# Designing a minibinder against a polyketide cyclase

A lone histidine stands on a strand in the binding site of this polyketide cyclase from Planctomycetota, in company with a phenylalanine, several leucines and isoleucines, and a few glutamates. The binder is a three-helix protein of 68 residues. All structures and binding effects described here are computed, and none is measured.

Target sequence: MSKQNLQVSVSIDRDPDDVIRFIADLRNRMKYLQSLKGVSNIQGDPGQVTKSWDWKWDLLGHEFSGTAKTIHYAPGRRYSFATEGGIKSQFTYNAEPDGTGTKLSVEVEAEIPEELAGIEGLDQLLAGVQEKGQQSMQKLKSLLESSS

Starting design: SIEEIVEEFKREKDEILEAFKNGEISYEEAKIKVILAVLRKAKSKEVMKRLKPLMEEFLDRLREAKNQ

Predicted starting complex, target first:
Amino acid sequence: MSKQNLQVSVSIDRDPDDVIRFIADLRNRMKYLQSLKGVSNIQGDPGQVTKSWDWKWDLLGHEFSGTAKTIHYAPGRRYSFATEGGIKSQFTYNAEPDGTGTKLSVEVEAEIPEELAGIEGLDQLLAGVQEKGQQSMQKLKSLLESSS
Amino acid sequence: SIEEIVEEFKREKDEILEAFKNGEISYEEAKIKVILAVLRKAKSKEVMKRLKPLMEEFLDRLREAKNQ
Repeated sequence: MSKQNLQVSVSIDRDPDDVIRFIADLRNRMKYLQSLKGVSNIQGDPGQVTKSWDWKWDLLGHEFSGTAKTIHYAPGRRYSFATEGGIKSQFTYNAEPDGTGTKLSVEVEAEIPEELAGIEGLDQLLAGVQEKGQQSMQKLKSLLESSS
Repeated sequence: SIEEIVEEFKREKDEILEAFKNGEISYEEAKIKVILAVLRKAKSKEVMKRLKPLMEEFLDRLREAKNQ
């Protein structure tokens, strides 16, 4: 397996606790992740961070599905989860105070099959994923900044 | 079955090539689509062994079509 790392960041004029709480709440995720087409089999206690879920993802007309689980939740600081079923990945959201707002970064560690390492088109695929991630973080920013 | 997956991939890659030839998708989009098709279908090493040479053949045919 070949590991690839993608990072996206955004500045949000909201308190880090609000930002991380919003991200950790699965009910909000489809509001800003355009490629996420559905979630199901949601496990976790009411009012608490979701423990696990099934997901359906669409990218460039290709449907992927799989499972996800929360691996770390630190209020106001970090939310992380791992996915399987598509490209095995780990997502980590980090929030740092930035004045009265937040500098949010998202890191994705993806495990690419070695049989595809160096294949023509892979860099363009990863760049496209990065661009979609940036668009999603701008949407997240807009949602958080427009809410009361 | 593995053979069903292989036949589905063959059809899908041919559709991607035709979409490129018809101007429906770009050269870069076609390359990305075939990689995504492999990732979606190749759930084991055995399937990957069958799909990788077909994907490589597709990329060669795509390049030839681009140069026309």

The binder's second helix lies across the target's His62, Phe64 and Leu125, while its third meets the stretch from Pro113 to Glu120. Each mutant is made from and compared with the working design, the best so far. Edited residues always belong to the binder, and the residues they touch belong to the target.

Mutant 1. Phenylalanine goes in place of Lys33, a second-helix residue that hydrogen-bonds to the Leu60 backbone and, through its own backbone, to His62. Predicted binding is essentially unchanged, and lysine stays. The ring rests on the same two residues, so packing may compensate for the lost bonds.

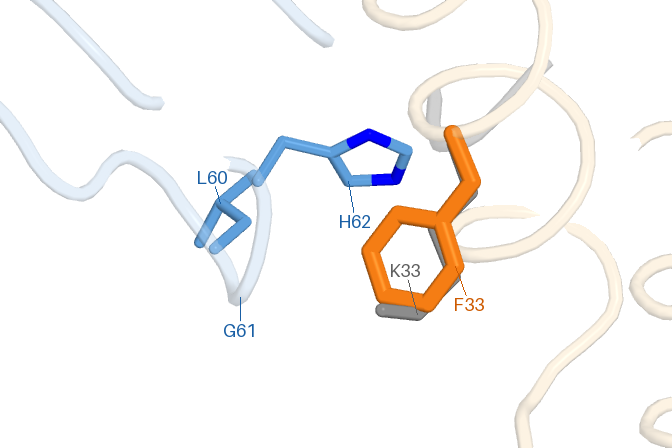
Phenylalanine in place of Lys33 near target Leu60, Gly61 and His62, with the old side chain gray, the new one orange and the target blue. Throughout, dashed lines are the polar contacts of just the one model drawn; the discussion ignores those that don't recur across predictions.

Mutant 2. Glutamine in place of Lys33 accompanies tyrosine in place of Leu36, which nestles among the target's Leu59, Leu60, His62, Phe64 and Leu125. The pair is predicted to weaken binding greatly and is dropped. Gln33 hydrogen-bonds to His62, but Tyr36 keeps only Leu59 and Phe64, suggesting that its bulky ring fits poorly.

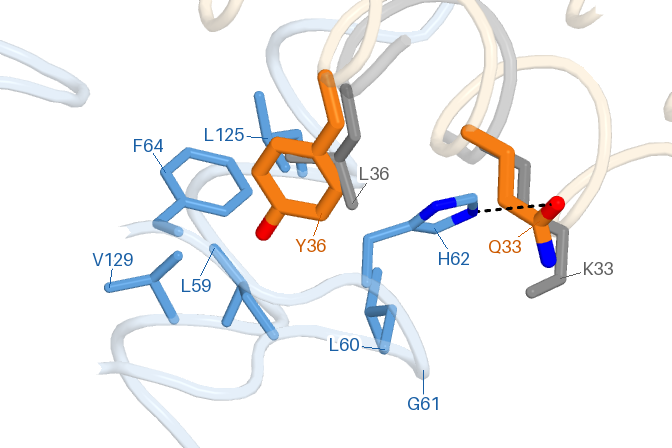
Tyrosine in place of Leu36 and glutamine in place of Lys33, near target Leu59, His62 and Phe64.

Mutant 3. Glutamine alone goes in place of Leu36, in that largely nonpolar cluster. By the model, this mutant is less likely to bind, so leucine remains. Gln36 hydrogen-bonds to His62 and the target's Leu59 backbone but leaves Phe64 and Leu125. The new bonds apparently cannot repay the lost hydrophobic packing.

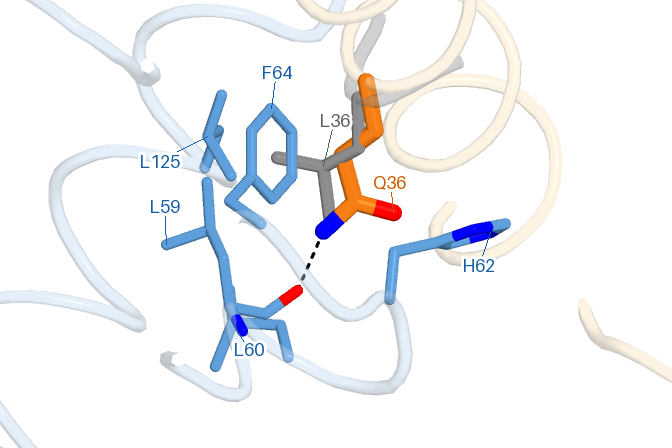
Glutamine in place of Leu36, near target Leu59, His62, Phe64 and Leu125.

Mutant 4. Phenylalanine in place of Leu36 comes with alanine in place of Lys31, which lies against Glu120 and Gly121 and forms a salt bridge with the glutamate. Binding is predicted to weaken sharply, and neither edit is kept. No reliable bound arrangement emerges, though the result echoes the earlier aromatic edit at 36.

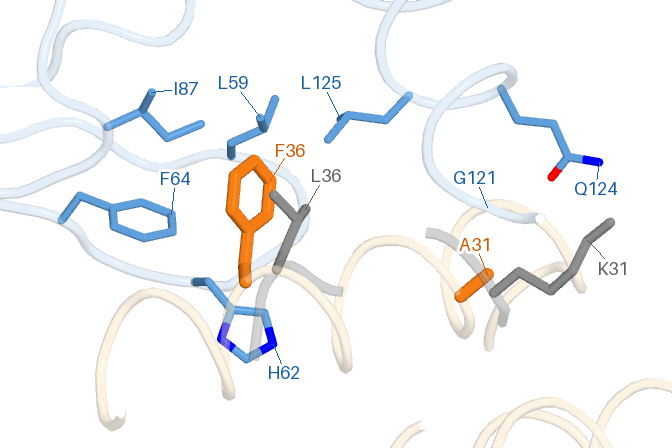
Phenylalanine in place of Leu36 and alanine in place of Lys31, near target His62, Phe64 and Gly121.

Mutant 5. Lysine goes in place of Leu39, which reaches from the second helix to Phe64, Ile87, Pro113 and Leu116. The model finds the mutant far less likely to bind, and it is discarded. Its position on the target is uncertain, plausibly because a charge is costly to bury among nonpolar groups.

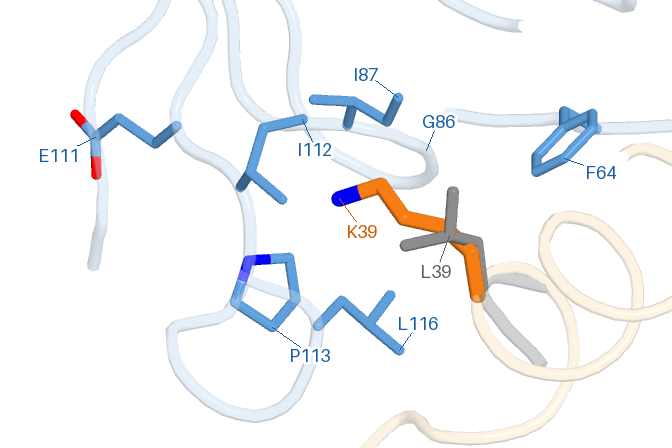
Lysine in place of Leu39, overlaid on the earlier pose near target Phe64, Ile87 and Leu116.

Mutant 6. Glutamine in place of the salt-bridging Lys31 joins lysine in place of Arg61, which has no lasting target contact. Predicted binding holds level, and the working design stands. Gln31 hydrogen-bonds to Glu120 and touches Gly121, while Lys61 stays free, so the salt bridge seems replaceable.

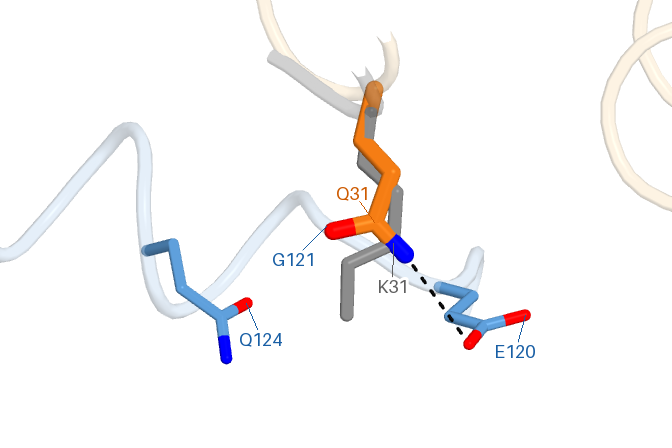
Glutamine in place of Lys31, near target Glu120, Gly121 and Gln124.

Mutant 7. Methionine goes in place of Lys31, beside the same target loop. The edit is predicted to strengthen binding and enters the working design. Met31 still lies against Glu120 and Gly121, without a salt bridge. Since glutamine brings no evident gain, the advantage probably comes from a long nonpolar chain that sheds water easily.

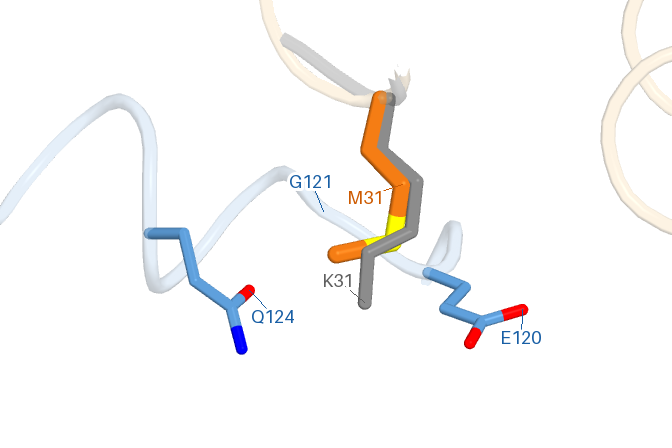
Methionine in place of Lys31, near target Glu120, Gly121 and Gln124.

Mutant 8. Proline in place of Leu36 and arginine in place of Leu39 alter both leucines that touch Phe64. By the model, binding becomes much less likely, and both edits are dropped. No dependable complex is found. Proline may distort the helix and arginine may bury a charge, but their effects cannot be separated.

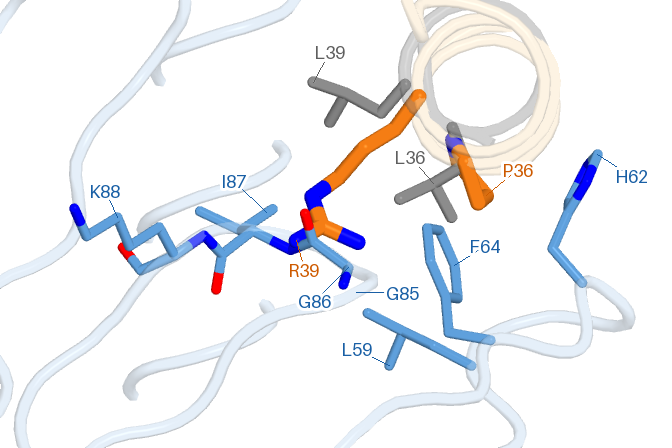
Arginine in place of Leu39 and proline in place of Leu36, overlaid on the earlier pose near target His62, Phe64 and Ile87.

Mutant 9. Glutamate goes in place of Ala37, which grazes His62, and glutamine in place of Arg40, which rests on Phe64. Together they are predicted to strengthen binding, and both are kept. Glu37 packs against His62 and hydrogen-bonds to it, as Lys33 loses its backbone bond there. Gln40 retains Phe64 and bonds to the Glu63 backbone. Either new link to the strand could explain the gain.

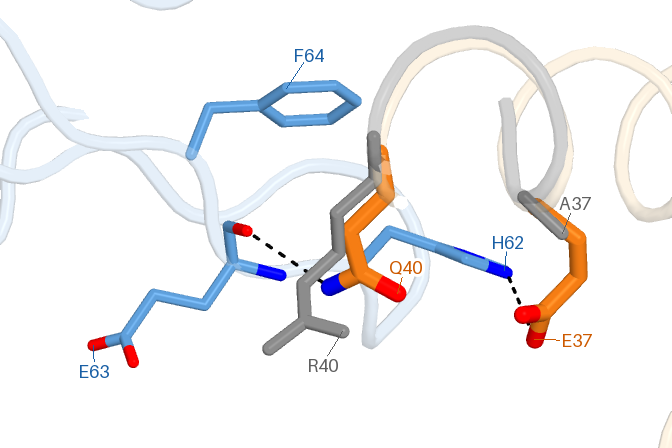
Glutamine in place of Arg40 and glutamate in place of Ala37, near target His62, Glu63 and Phe64.

Mutant 10. Threonine goes in place of Glu28, which touches Gln124, and tryptophan in place of the binder's Leu59, which meets Ile119 from the third helix. The mutant is more likely to bind, by the model, and becomes the working design. Thr28 keeps Gln124, while Trp59 covers Ile119 and Glu120 and hydrogen-bonds to the latter's backbone. The broad indole ring is a plausible cause, though neither edit is tested alone.

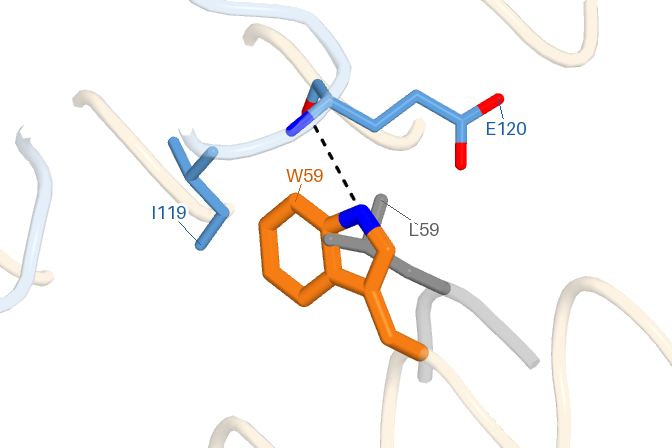
Tryptophan in place of binder Leu59, near target Ile119 and Glu120.

Mutant 11. In the third helix, alanine in place of Val47, which has no steady partner, accompanies leucine in place of Met55, which touches Leu116. The pair is predicted to weaken binding and is set aside. Ala47 stays free, and Leu55 meets Ile119 instead, perhaps because a branched chain reaches Leu116 less readily.

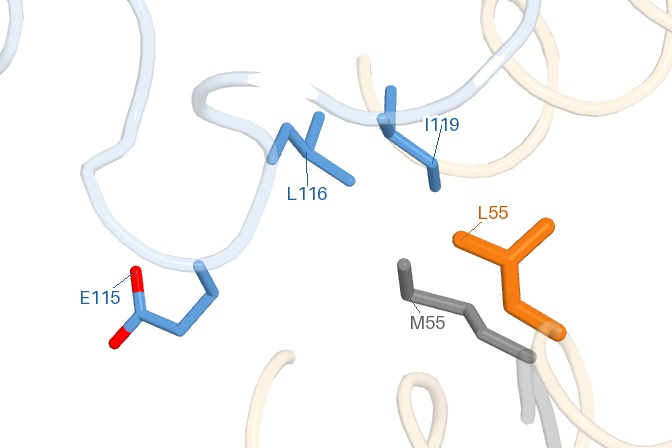
Leucine in place of Met55, near target Glu115, Leu116 and Ile119.

Mutant 12. Alanine goes in place of both Val6 and Asp60, neither in steady contact with the target. The binding prediction hardly moves, and neither edit is adopted. The alanines also make no lasting contact, which likely explains the indifference.

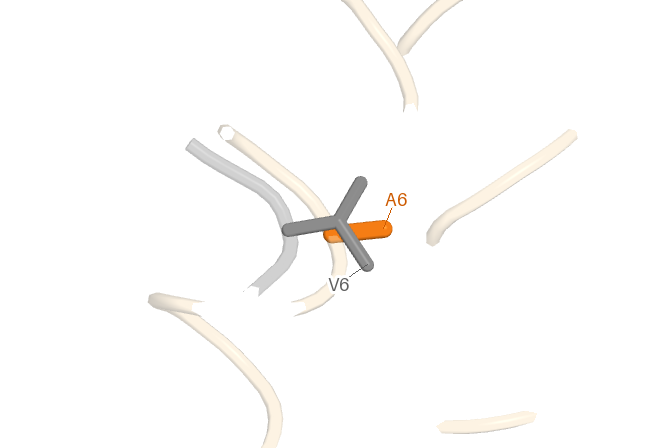
Alanine in place of Val6, with no target residue close enough to draw.

Mutant 13. Isoleucine goes in place of Glu37, the partner of His62, and arginine in place of Leu39, now against Phe64, Ile112 and Leu116. Predicted binding weakens severely, and the mutant is discarded. The model cannot place it with confidence. A positive charge at 39 is again suspect, although losing Glu37 may contribute.

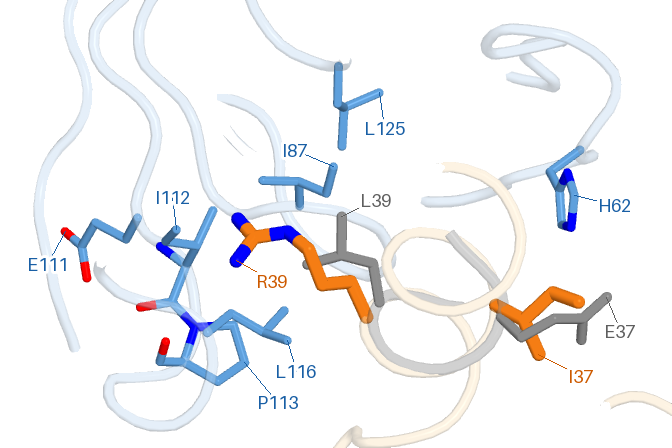
Arginine in place of Leu39 and isoleucine in place of Glu37, overlaid on the earlier pose near target His62, Ile112 and Leu116.

Mutant 14. Arginine goes in place of Tyr27, which leans on Glu120 and hydrogen-bonds to it. By the model, binding is about as likely as before, and tyrosine stays. Arg27 finds no steady partner, while the binder's Ile35 gains Leu122, so the tyrosine's contacts appear dispensable.

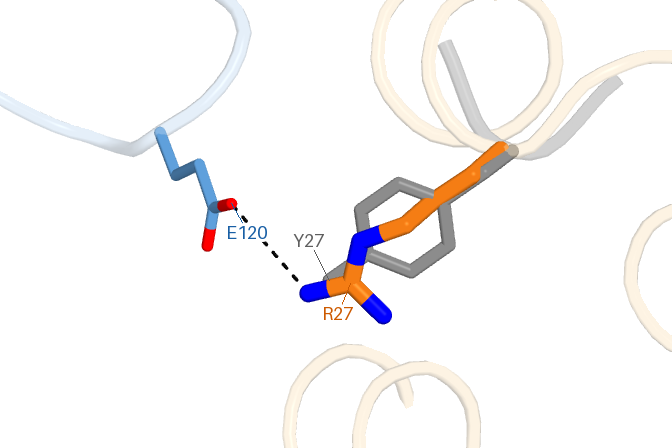
Arginine in place of Tyr27, near target Glu120.

Mutant 15. Threonine goes in place of Ile5, a first-helix residue away from the target. Predicted binding is much the same, and the edit is not kept. Thr5 is presumably too remote to matter.

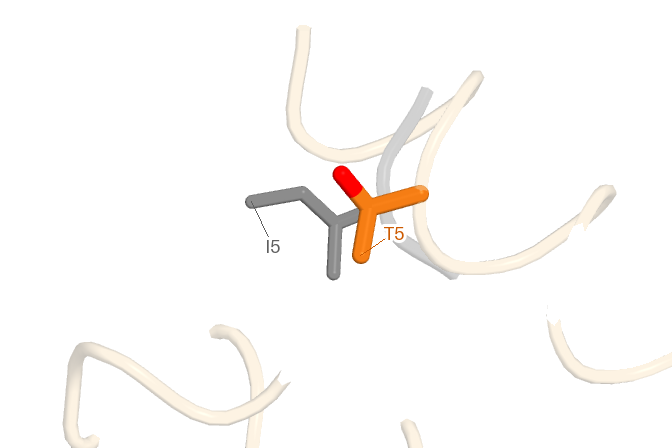
Threonine in place of Ile5, with no target residue close enough to draw.

Mutant 16. Histidine in place of Lys33, now only brushing His62, comes with leucine in place of Met55, the neighbor of Leu116. The edits are predicted to weaken binding greatly and are dropped. His33 gains packing and a hydrogen bond with His62, but Leu55 scarcely reaches Leu116. That loss recalls mutant 11, though the contacts do not explain the steeper fall.

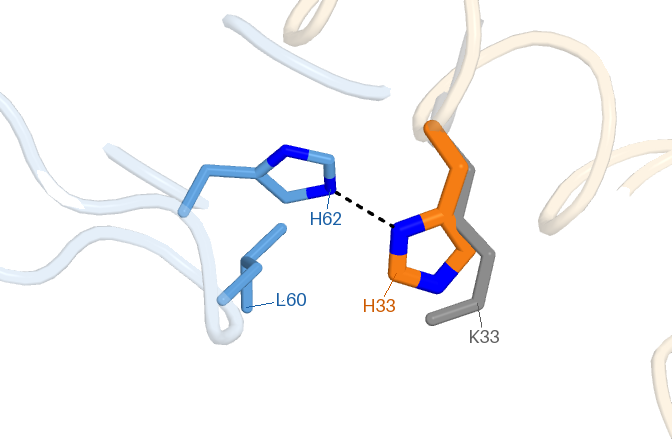
Histidine in place of Lys33, near target Leu60 and His62.

Mutant 17. Tyrosine alone goes in place of Met55, against Leu116. The model makes this mutant far less likely to bind, so methionine remains. Tyr55 still touches Leu116, but the binder's Ile35 loses Leu125 and Trp59 loses its bond to Glu120. The rigid ring may push neighboring contacts out of register.

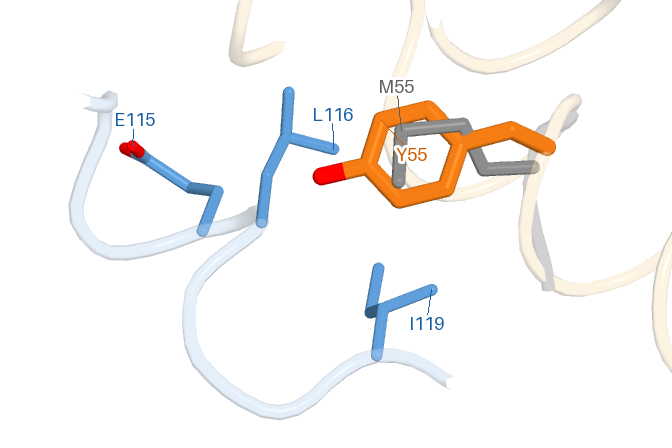
Tyrosine in place of Met55, near target Glu115, Leu116 and Ile119.

Mutant 18. Serine in place of Gln40 and leucine in place of Trp59 change the residues that bond to the backbones of Glu63 and Glu120. Binding is predicted to weaken, and the working design stands. Ser40 keeps Phe64 and the new leucine keeps Ile119, but both bonds vanish, and either loss may matter.

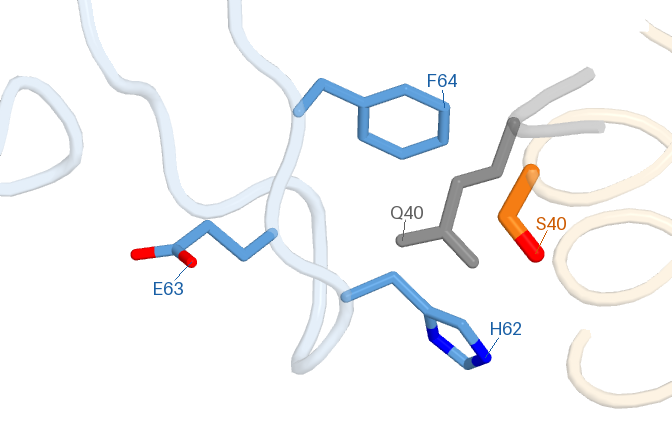
Serine in place of Gln40, near target His62, Glu63 and Phe64.

Mutant 19. Histidine goes in place of Tyr27 and arginine in place of Glu37, residues that hydrogen-bond to Glu120 and His62 respectively. Predicted binding stays about level, and neither edit is adopted. His27 only skims Glu120, Arg37 and Gln40 rest on His62, and the binder's Arg63 loses its salt bridge to Glu120. These polar links seem to count for little, or new packing offsets them.

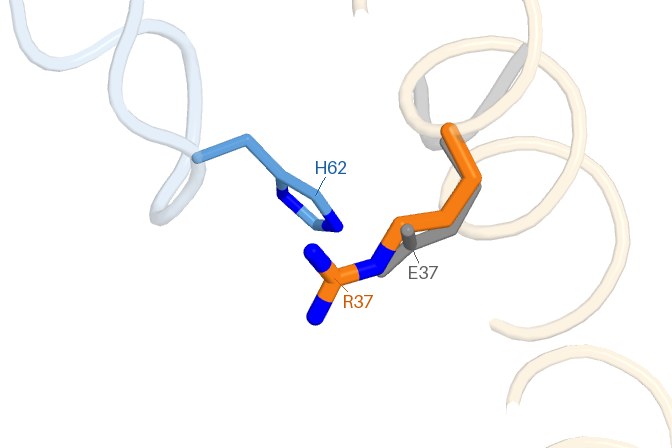
Arginine in place of Glu37, near target His62.

The best design overall is mutant 10, which carries Thr28, Met31, Glu37, Gln40 and Trp59. By the model, it is far more likely to bind than the starting design, and its interface is predicted with confidence.

Final design: SIEEIVEEFKREKDEILEAFKNGEISYTEAMIKVILEVLQKAKSKEVMKRLKPLMEEFWDRLREAKNQ

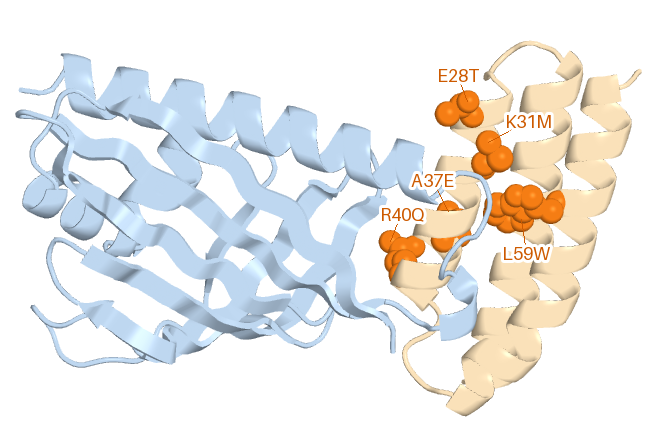
The final complex, with the target pale blue, the binder pale orange and the side chains that differ from the start as orange spheres.

The predictions favor a hydrophobic core on the binder's second helix, with Leu36 and Leu39 against the target's Phe64 and nearby nonpolar residues, supported by the untested Ile32 and Ile35. Flexible methionine suits position 31, beside the target's Glu120 and Gly121, and position 55, against its Leu116. Around this core they favor Gln40 and Trp59, which combine packing with hydrogen bonds to the target backbone, although the evidence for both comes from paired edits. Positions 27 and 37 appear more tolerant, and 33 accepts phenylalanine. The model disfavors positive charge at 39, glutamine at 36 and tyrosine at 55, and probably also aromatic rings or proline at 36 and leucine at 55. Added hydrogen bonds are not expected to help when they cost the core its packing.